Client: The target is a bacterial protein N-acetyltransferase of the RimJ/RimL family.

Target sequence: MKLLETERLFLRPWQKTDVADLYDYAKLPNVGPQAGWAPHQNLAESQKILEMFIAEDDTWAVVLKEENKVIGAVGLHDRKPKEELAHLPQREIGYVLHPDYWGNGYMPEAVKKVIDFSFNELKLALLWCGHYDFNEKSRRVVQKVGFQFEFEKETILTRLDHSKVIELFYSLSASDNEINE

Starting minibinder: NSDDELEMLKLSKKLEKQLEKEAKESSSSESSSSLKKAAMFANKFIYGELSSSESVKKIKKEVKKPSPEVQKILDRLEELAKKYPNKYFDFWQR

Co-folded model of the target and the binder:
Amino acid sequence: MKLLETERLFLRPWQKTDVADLYDYAKLPNVGPQAGWAPHQNLAESQKILEMFIAEDDTWAVVLKEENKVIGAVGLHDRKPKEELAHLPQREIGYVLHPDYWGNGYMPEAVKKVIDFSFNELKLALLWCGHYDFNEKSRRVVQKVGFQFEFEKETILTRLDHSKVIELFYSLSASDNEINE
Amino acid sequence: NSDDELEMLKLSKKLEKQLEKEAKESSSSESSSSLKKAAMFANKFIYGELSSSESVKKIKKEVKKPSPEVQKILDRLEELAKKYPNKYFDFWQR
């Protein structure tokens, strides 16, 4: 992943030294479950996930410059939510943030930078974002950065408790982003 | 183990890309459609929607006569899926 910089944040590749900051947010009961995954129970679990972040290189560590701390993640994943559009150059944005840092506009700031990178450097045609119906914080971020609702579907939370939930999907096209510039 | 899981993930991404490439190069709309569907199953495994064994089974159903490159990847993935048949990837943080 290319290093991206905003006013307050670095978006950078994950590093082996990040495991404590990863665990610090991933252990919390109100982070992973809002995104469909179980809280990490120990550092060893976080270490395993960190190794996959480093290897896959499709997720940024979100670093708060002021504290030199990893406070969350933004992913740009090759996920294709709608089969009819799967032929287009596209990615899905996913994100999580440590709850102590909510309400400061950090995640909208990070996501807007990733949108610019996606359209202007990667030359994508389409971006996706989604959240589960119970995740109000993610809904607010999606709305703030200008995504448009596309569809919803029933989804099974295979990584958490196998419950059936409603997953909402939003998109942003390159032409829509140019209008908002 | 962590090394085997990482290998499964890398192979699944490689498989998805190879299937998509072969789908674009295919002269038959029927072969191209099957290859795209197989690539979709590899993608679903990567993002935790299918288990390891479920994904291999679905891909093999769609790709009846795999290319040498696809066959090589599938053989290794199948070996790993036999060791870890119920693996769901969970590194994806939405």

Consultant: Every structure and every effect on binding discussed here is predicted, not measured.

Client: The first mutant carries E5D and Y47R. Binder Glu5 forms a salt bridge with target Lys48, while Tyr47 lies against target His77, Asp78 and Arg79, hydrogen-bonding to the Asp78 backbone. Is the pair harmful or helpful to the complex?

Consultant: Very harmful in the prediction, with no reliable binding pose. Arginine may be unwelcome beside positive Arg79 of the target, though either substitution could be responsible. The starting design remains our reference, the best so far.

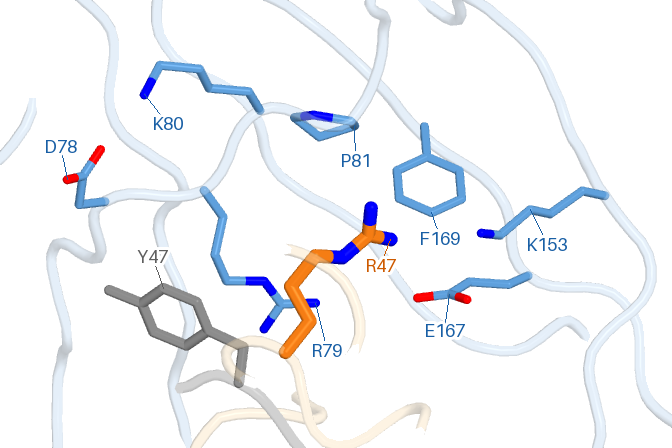
Y47R near target Asp78, Arg79 and Lys80, with the old side chain gray, the new one orange and target residues blue. In every panel, a dashed line is a polar contact in that particular model; some don't hold up in repeat predictions, and the text doesn't count them.

Client: Binder Tyr88, in a loop, rests on target Thr158. Would Y88G be expected to bind less well than the reference?

Consultant: Yes, much weaker binding is predicted, and the placement becomes uncertain. Glycine removes the side chain and probably makes the loop too flexible.

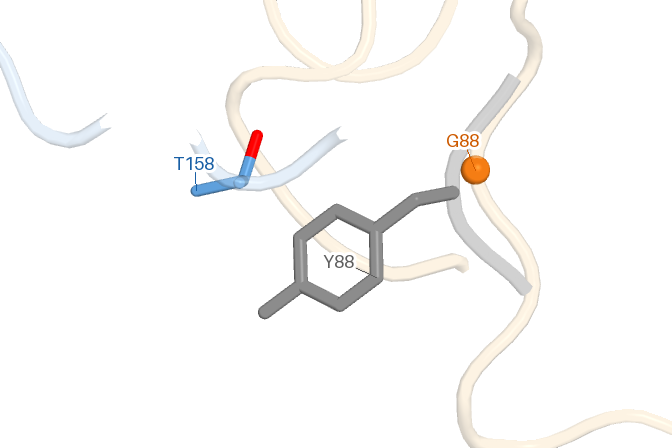
Y88G overlaid on the reference pose, beside target Thr158.

Client: Binder Trp92, like Tyr47, touches target His77 and Arg79, and it also contacts target Arg159. What do Y47K and W92F do to the interaction?

Consultant: They are predicted to loosen it greatly, leaving no dependable pose. Losing one ring and shrinking another plausibly uncovers their shared patch.

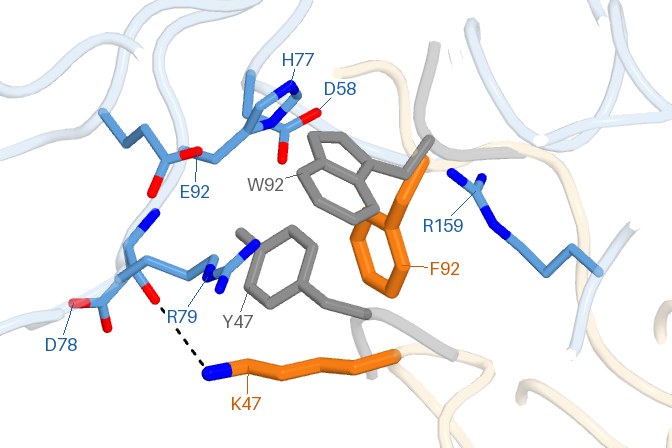
W92F and Y47K around target His77, Arg79 and Arg159.

Client: Y47T replaces that same tyrosine, and Q93T a binder loop residue touching target Phe53. Harmful or helpful?

Consultant: Severely harmful in the prediction, with no clear docking. Threonine probably cannot span the surface tyrosine covers, but Q93T may contribute too.

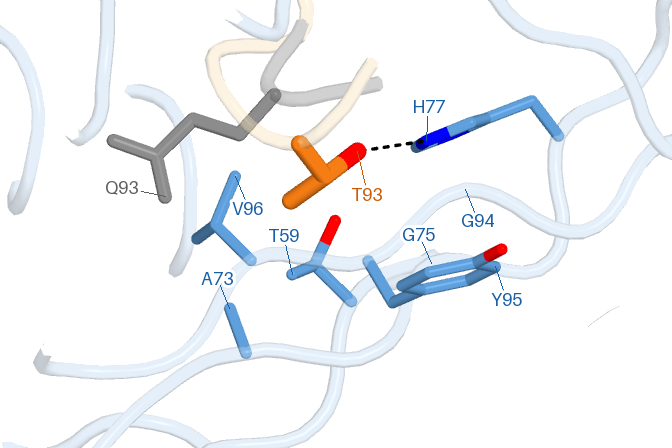
Q93T near target His77, Tyr95 and Val96.

Client: E5Y alters the partner of target Lys48, and N43Q a second-helix residue bonded to the target's Asp78 backbone. Is weaker binding predicted?

Consultant: Yes, weaker binding is expected, and the pose is unreliable. The lost charge or the longer amide might each upset a polar contact.

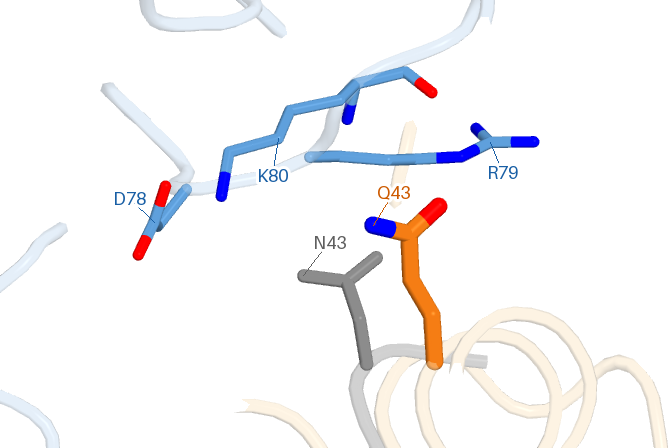
N43Q beside target Asp78, Arg79 and Lys80.

Client: Binder Ser2 hydrogen-bonds to target Glu51, and Tyr88 meets target Thr158. Say what S2T with Y88R does.

Consultant: Nothing notable; the predicted interaction holds and the reference stays. Thr2 touches target Glu51, and Arg88 still leans on Thr158. Given the glycine result, position 88 seems to need a substantial side chain, though not necessarily a ring.

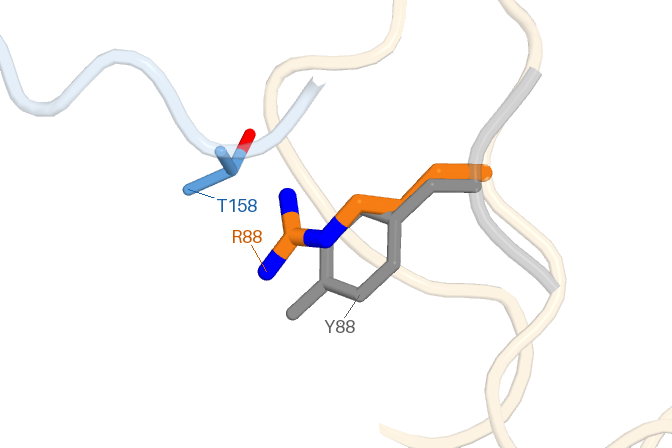
Y88R next to target Thr158.

Client: Binder Glu5 and Glu49 form salt bridges with target Lys48 and Arg79, respectively. Do E5L and E49L harm or help the complex?

Consultant: They harm the modelled complex badly, and no trustworthy pose emerges. Leucine cannot replace either charge pair, which is the likely cost.

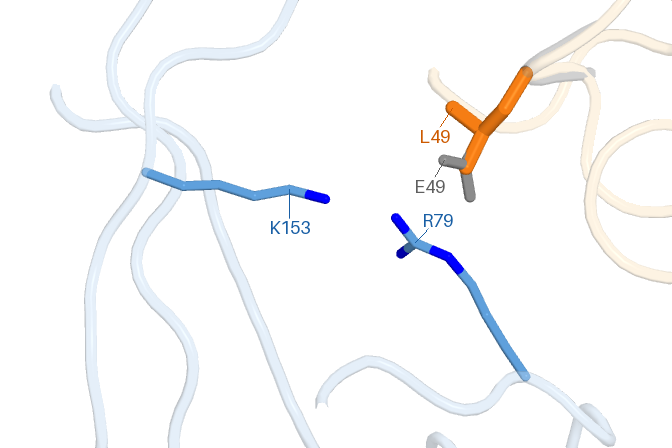
E49L overlaid on the reference pose, near target Arg79 and Lys153.

Client: In the binder's first helix, Leu6 grazes target Met52 and Ala55, and Lys10 just reaches Ala55. Would L6V with K10E be expected to bind less well?

Consultant: Yes, far weaker binding is expected, without a settled pose. Such faint contacts do not explain so large a loss.

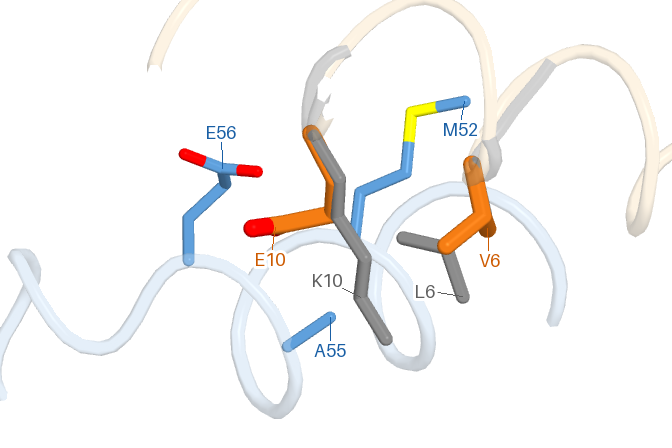
L6V and K10E overlaid on the reference pose, by target Met52, Ala55 and Glu56.

Client: Binder Gln93 touches target Phe53. Arg94 pairs with target Glu92 and Glu167 and sits against Ala35, Gly130 and Tyr132. What do Q93M and R94A do?

Consultant: They loosen the predicted interaction drastically, leaving the binder's position undefined. Losing arginine's salt bridges is a plausible cause, although it is not isolated here.

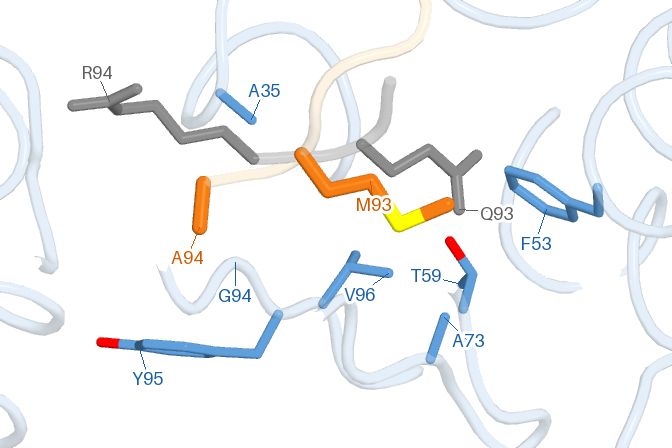
R94A and Q93M with target Ala35, Phe53 and Tyr95.

Client: Binder Phe91 lies on target Met52 and Glu56, and Gln93 on Phe53. Is F91I with Q93N harmful or helpful?

Consultant: Helpful, by prediction, so this mutant becomes the reference. Ile91 keeps only Met52, while Asn93 hydrogen-bonds to target Trp37 and nestles against Tyr95 and Val96. Binder Asp90 gains a salt bridge to target Arg159, and Arg94 a backbone bond to target Ala35. The shorter amide may seat the loop better, but the two substitutions share the credit.

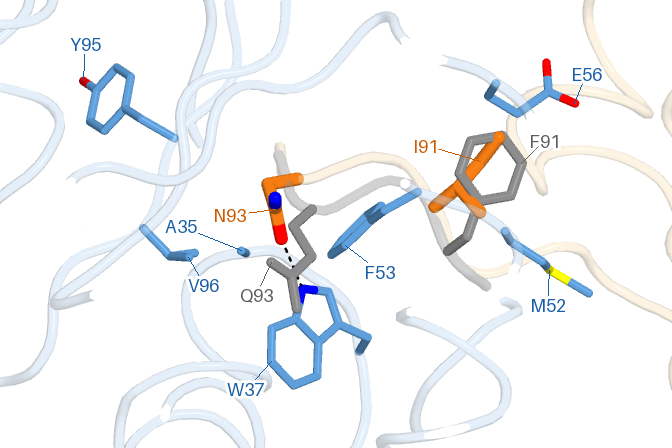
Q93N and F91I among target Trp37, Met52, Tyr95 and Val96.

Client: S2D changes a serine now just brushing target Glu51, and N93F replaces that new asparagine. Would weaker binding be expected?

Consultant: Yes, far weaker binding is predicted, with no credible pose. Phenylalanine cannot make asparagine's hydrogen bond and may be too bulky, while Asp2 could repel target Glu51.

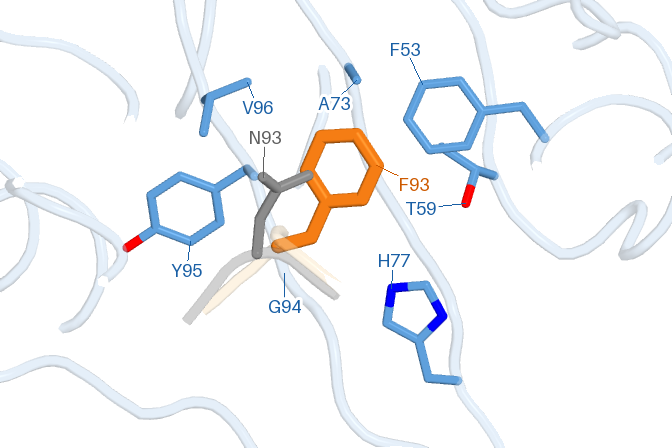
N93F near target Phe53, Tyr95 and Val96.

Client: Leu9, in the binder's first helix, contacts target Glu56. Say what L9F does to the interaction.

Consultant: Little; it is predicted to hold, and the reference is unchanged. Phe9 reaches target Met52 as well, but contacts elsewhere are both gained and lost, perhaps cancelling out.

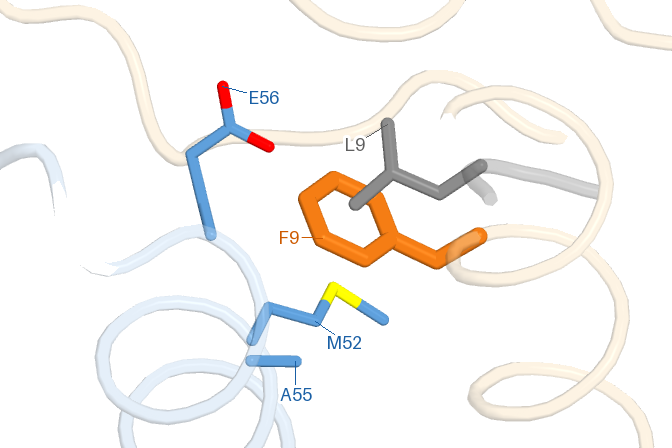
L9F beside target Met52, Ala55 and Glu56.

Client: Binder Asp90 touches target Trp37 and pairs with Arg159, while Ile91 touches target Met52. Are D90N and I91F harmful or helpful?

Consultant: Helpful in the prediction, and both are carried forward. Asn90 keeps the Trp37 contact without the salt bridge, and the restored Phe91 covers target Met52, Phe53 and Glu56. Broader packing may outweigh the lost charge pair, or the neutral amide may itself fit better.

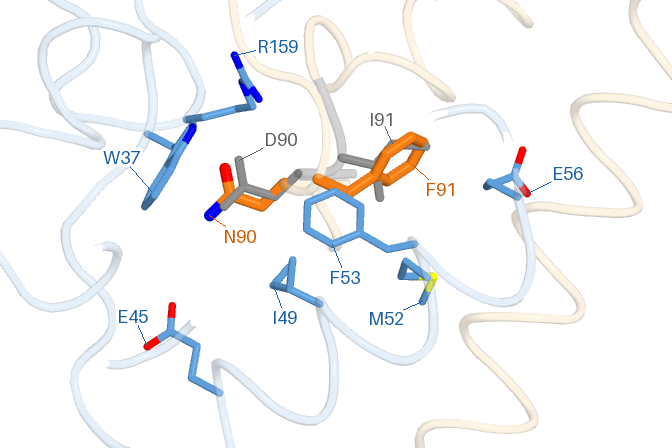
I91F and D90N among target Trp37, Met52, Phe53 and Arg159.

Client: Binder Leu9 still meets target Glu56, and Arg94 still bridges target Glu92 and Glu167. Would L9I with R94M be expected to bind less well?

Consultant: Yes, much weaker binding is predicted, and the pose shifts. Ile9 hardly reaches the target, and Met94 moves to target Ala73, His77 and Gly94. As with alanine, an uncharged side chain presumably cannot hold the acidic site.

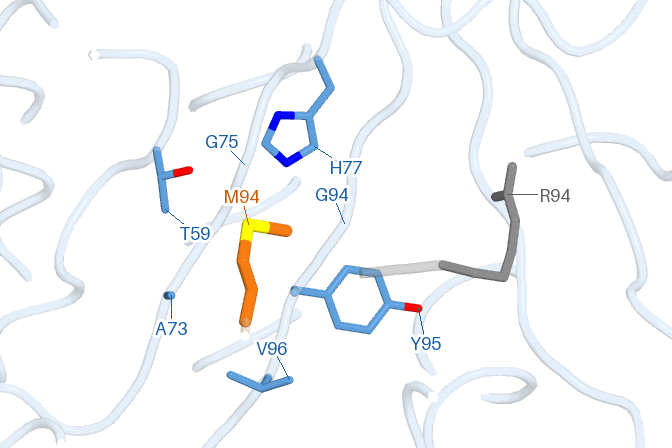
R94M with the binders overlaid, near target Ala73, His77 and Gly94.

Client: Ile46, in the binder's second helix, has no consistent target contact. What does I46H do?

Consultant: It tightens the predicted interaction, giving a new reference. His46 rests against target Glu56 and hydrogen-bonds to it, while binder Lys13 switches its salt bridge from target Glu56 to Asp78. A polar ring probably suits this acidic neighbour better than a hydrocarbon does.

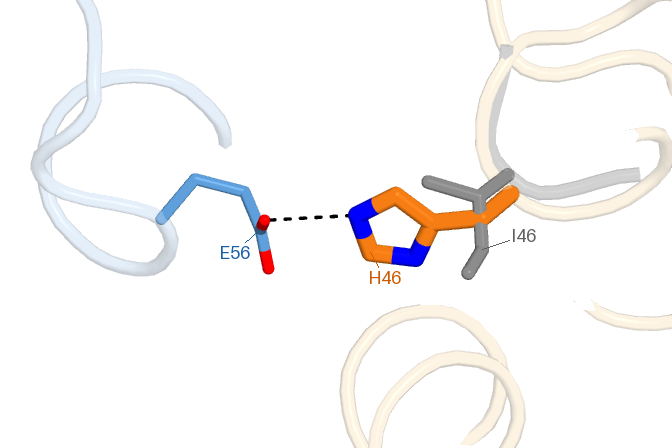
I46H beside target Glu56.

Client: Binder Trp92 lies against target His77, Arg79 and Arg159, its backbone bonded to Arg159. Is W92Y harmful or helpful?

Consultant: Neither; it is computed to be roughly neutral, so tryptophan stays. Tyr92 loses the packing against target Arg159 but keeps the backbone bond. New hydrogen bonds to target Arg79 and Glu92 may compensate for the smaller ring.

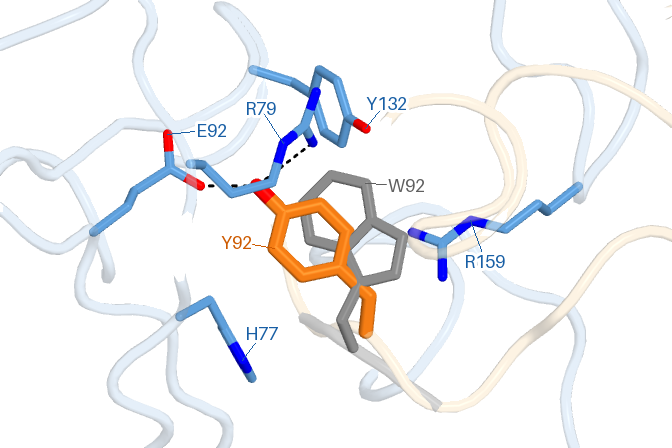
W92Y among target His77, Arg79, Glu92 and Arg159.

Client: Binder Glu16 sits near the like-charged target Asp78, and Glu49 pairs with target Arg79. Is weaker binding expected from E16D with E49Q?

Consultant: Yes, far weaker binding is predicted, with no secure pose. Both mutants that neutralize Glu49 fare badly, suggesting its charge matters, though each carries a second substitution.

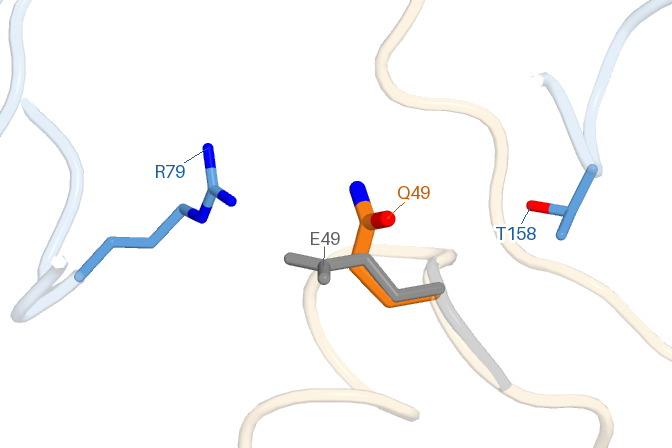
E49Q overlaid on the reference pose, near target Arg79 and Thr158.

Client: Which design is best overall?

Consultant: The one carrying I46H, D90N and Q93N, with position 91 back at phenylalanine. It is predicted to bind far better than the start, with a confidently modelled interface.

Final sequence: NSDDELEMLKLSKKLEKQLEKEAKESSSSESSSSLKKAAMFANKFHYGELSSSESVKKIKKEVKKPSPEVQKILDRLEELAKKYPNKYFNFWNR

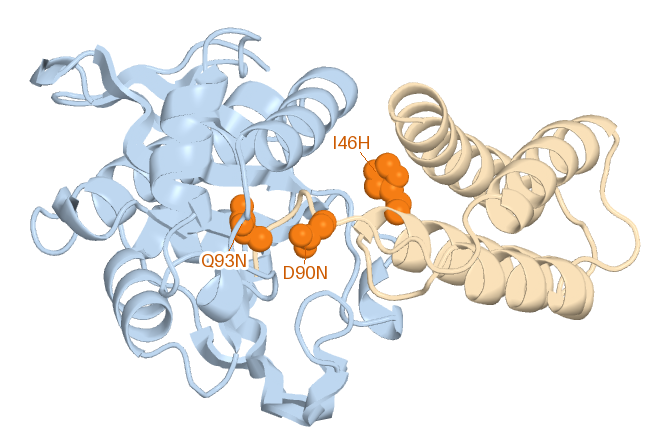
The final complex, with the target pale blue, the binder pale orange and side chains that differ from the start as orange spheres.

Client: What does this target want from a binder?

Consultant: The predictions favor a closely fitted terminal loop. That means arginine at binder position 94 for target Glu92 and Glu167, a short amide at 93 for target Trp37, and tryptophan or tyrosine at 92 against target His77 and Arg79. They also favor phenylalanine at 91 over target Met52 and Phe53, together with asparagine at 90, and a sizeable side chain at 88.

In and just after the binder's second helix, they favor histidine at 46 for target Glu56, tyrosine at 47 along target His77 to Arg79, and a negative charge at 49 for target Arg79.

They disfavor glycine at 88, uncharged residues at 49 or 94, basic or small residues at 47, and phenylalanine at 93. Apart from the glycine, those warnings rest on paired substitutions. Even first-helix positions with little contact, such as 6 and 10, deserve caution.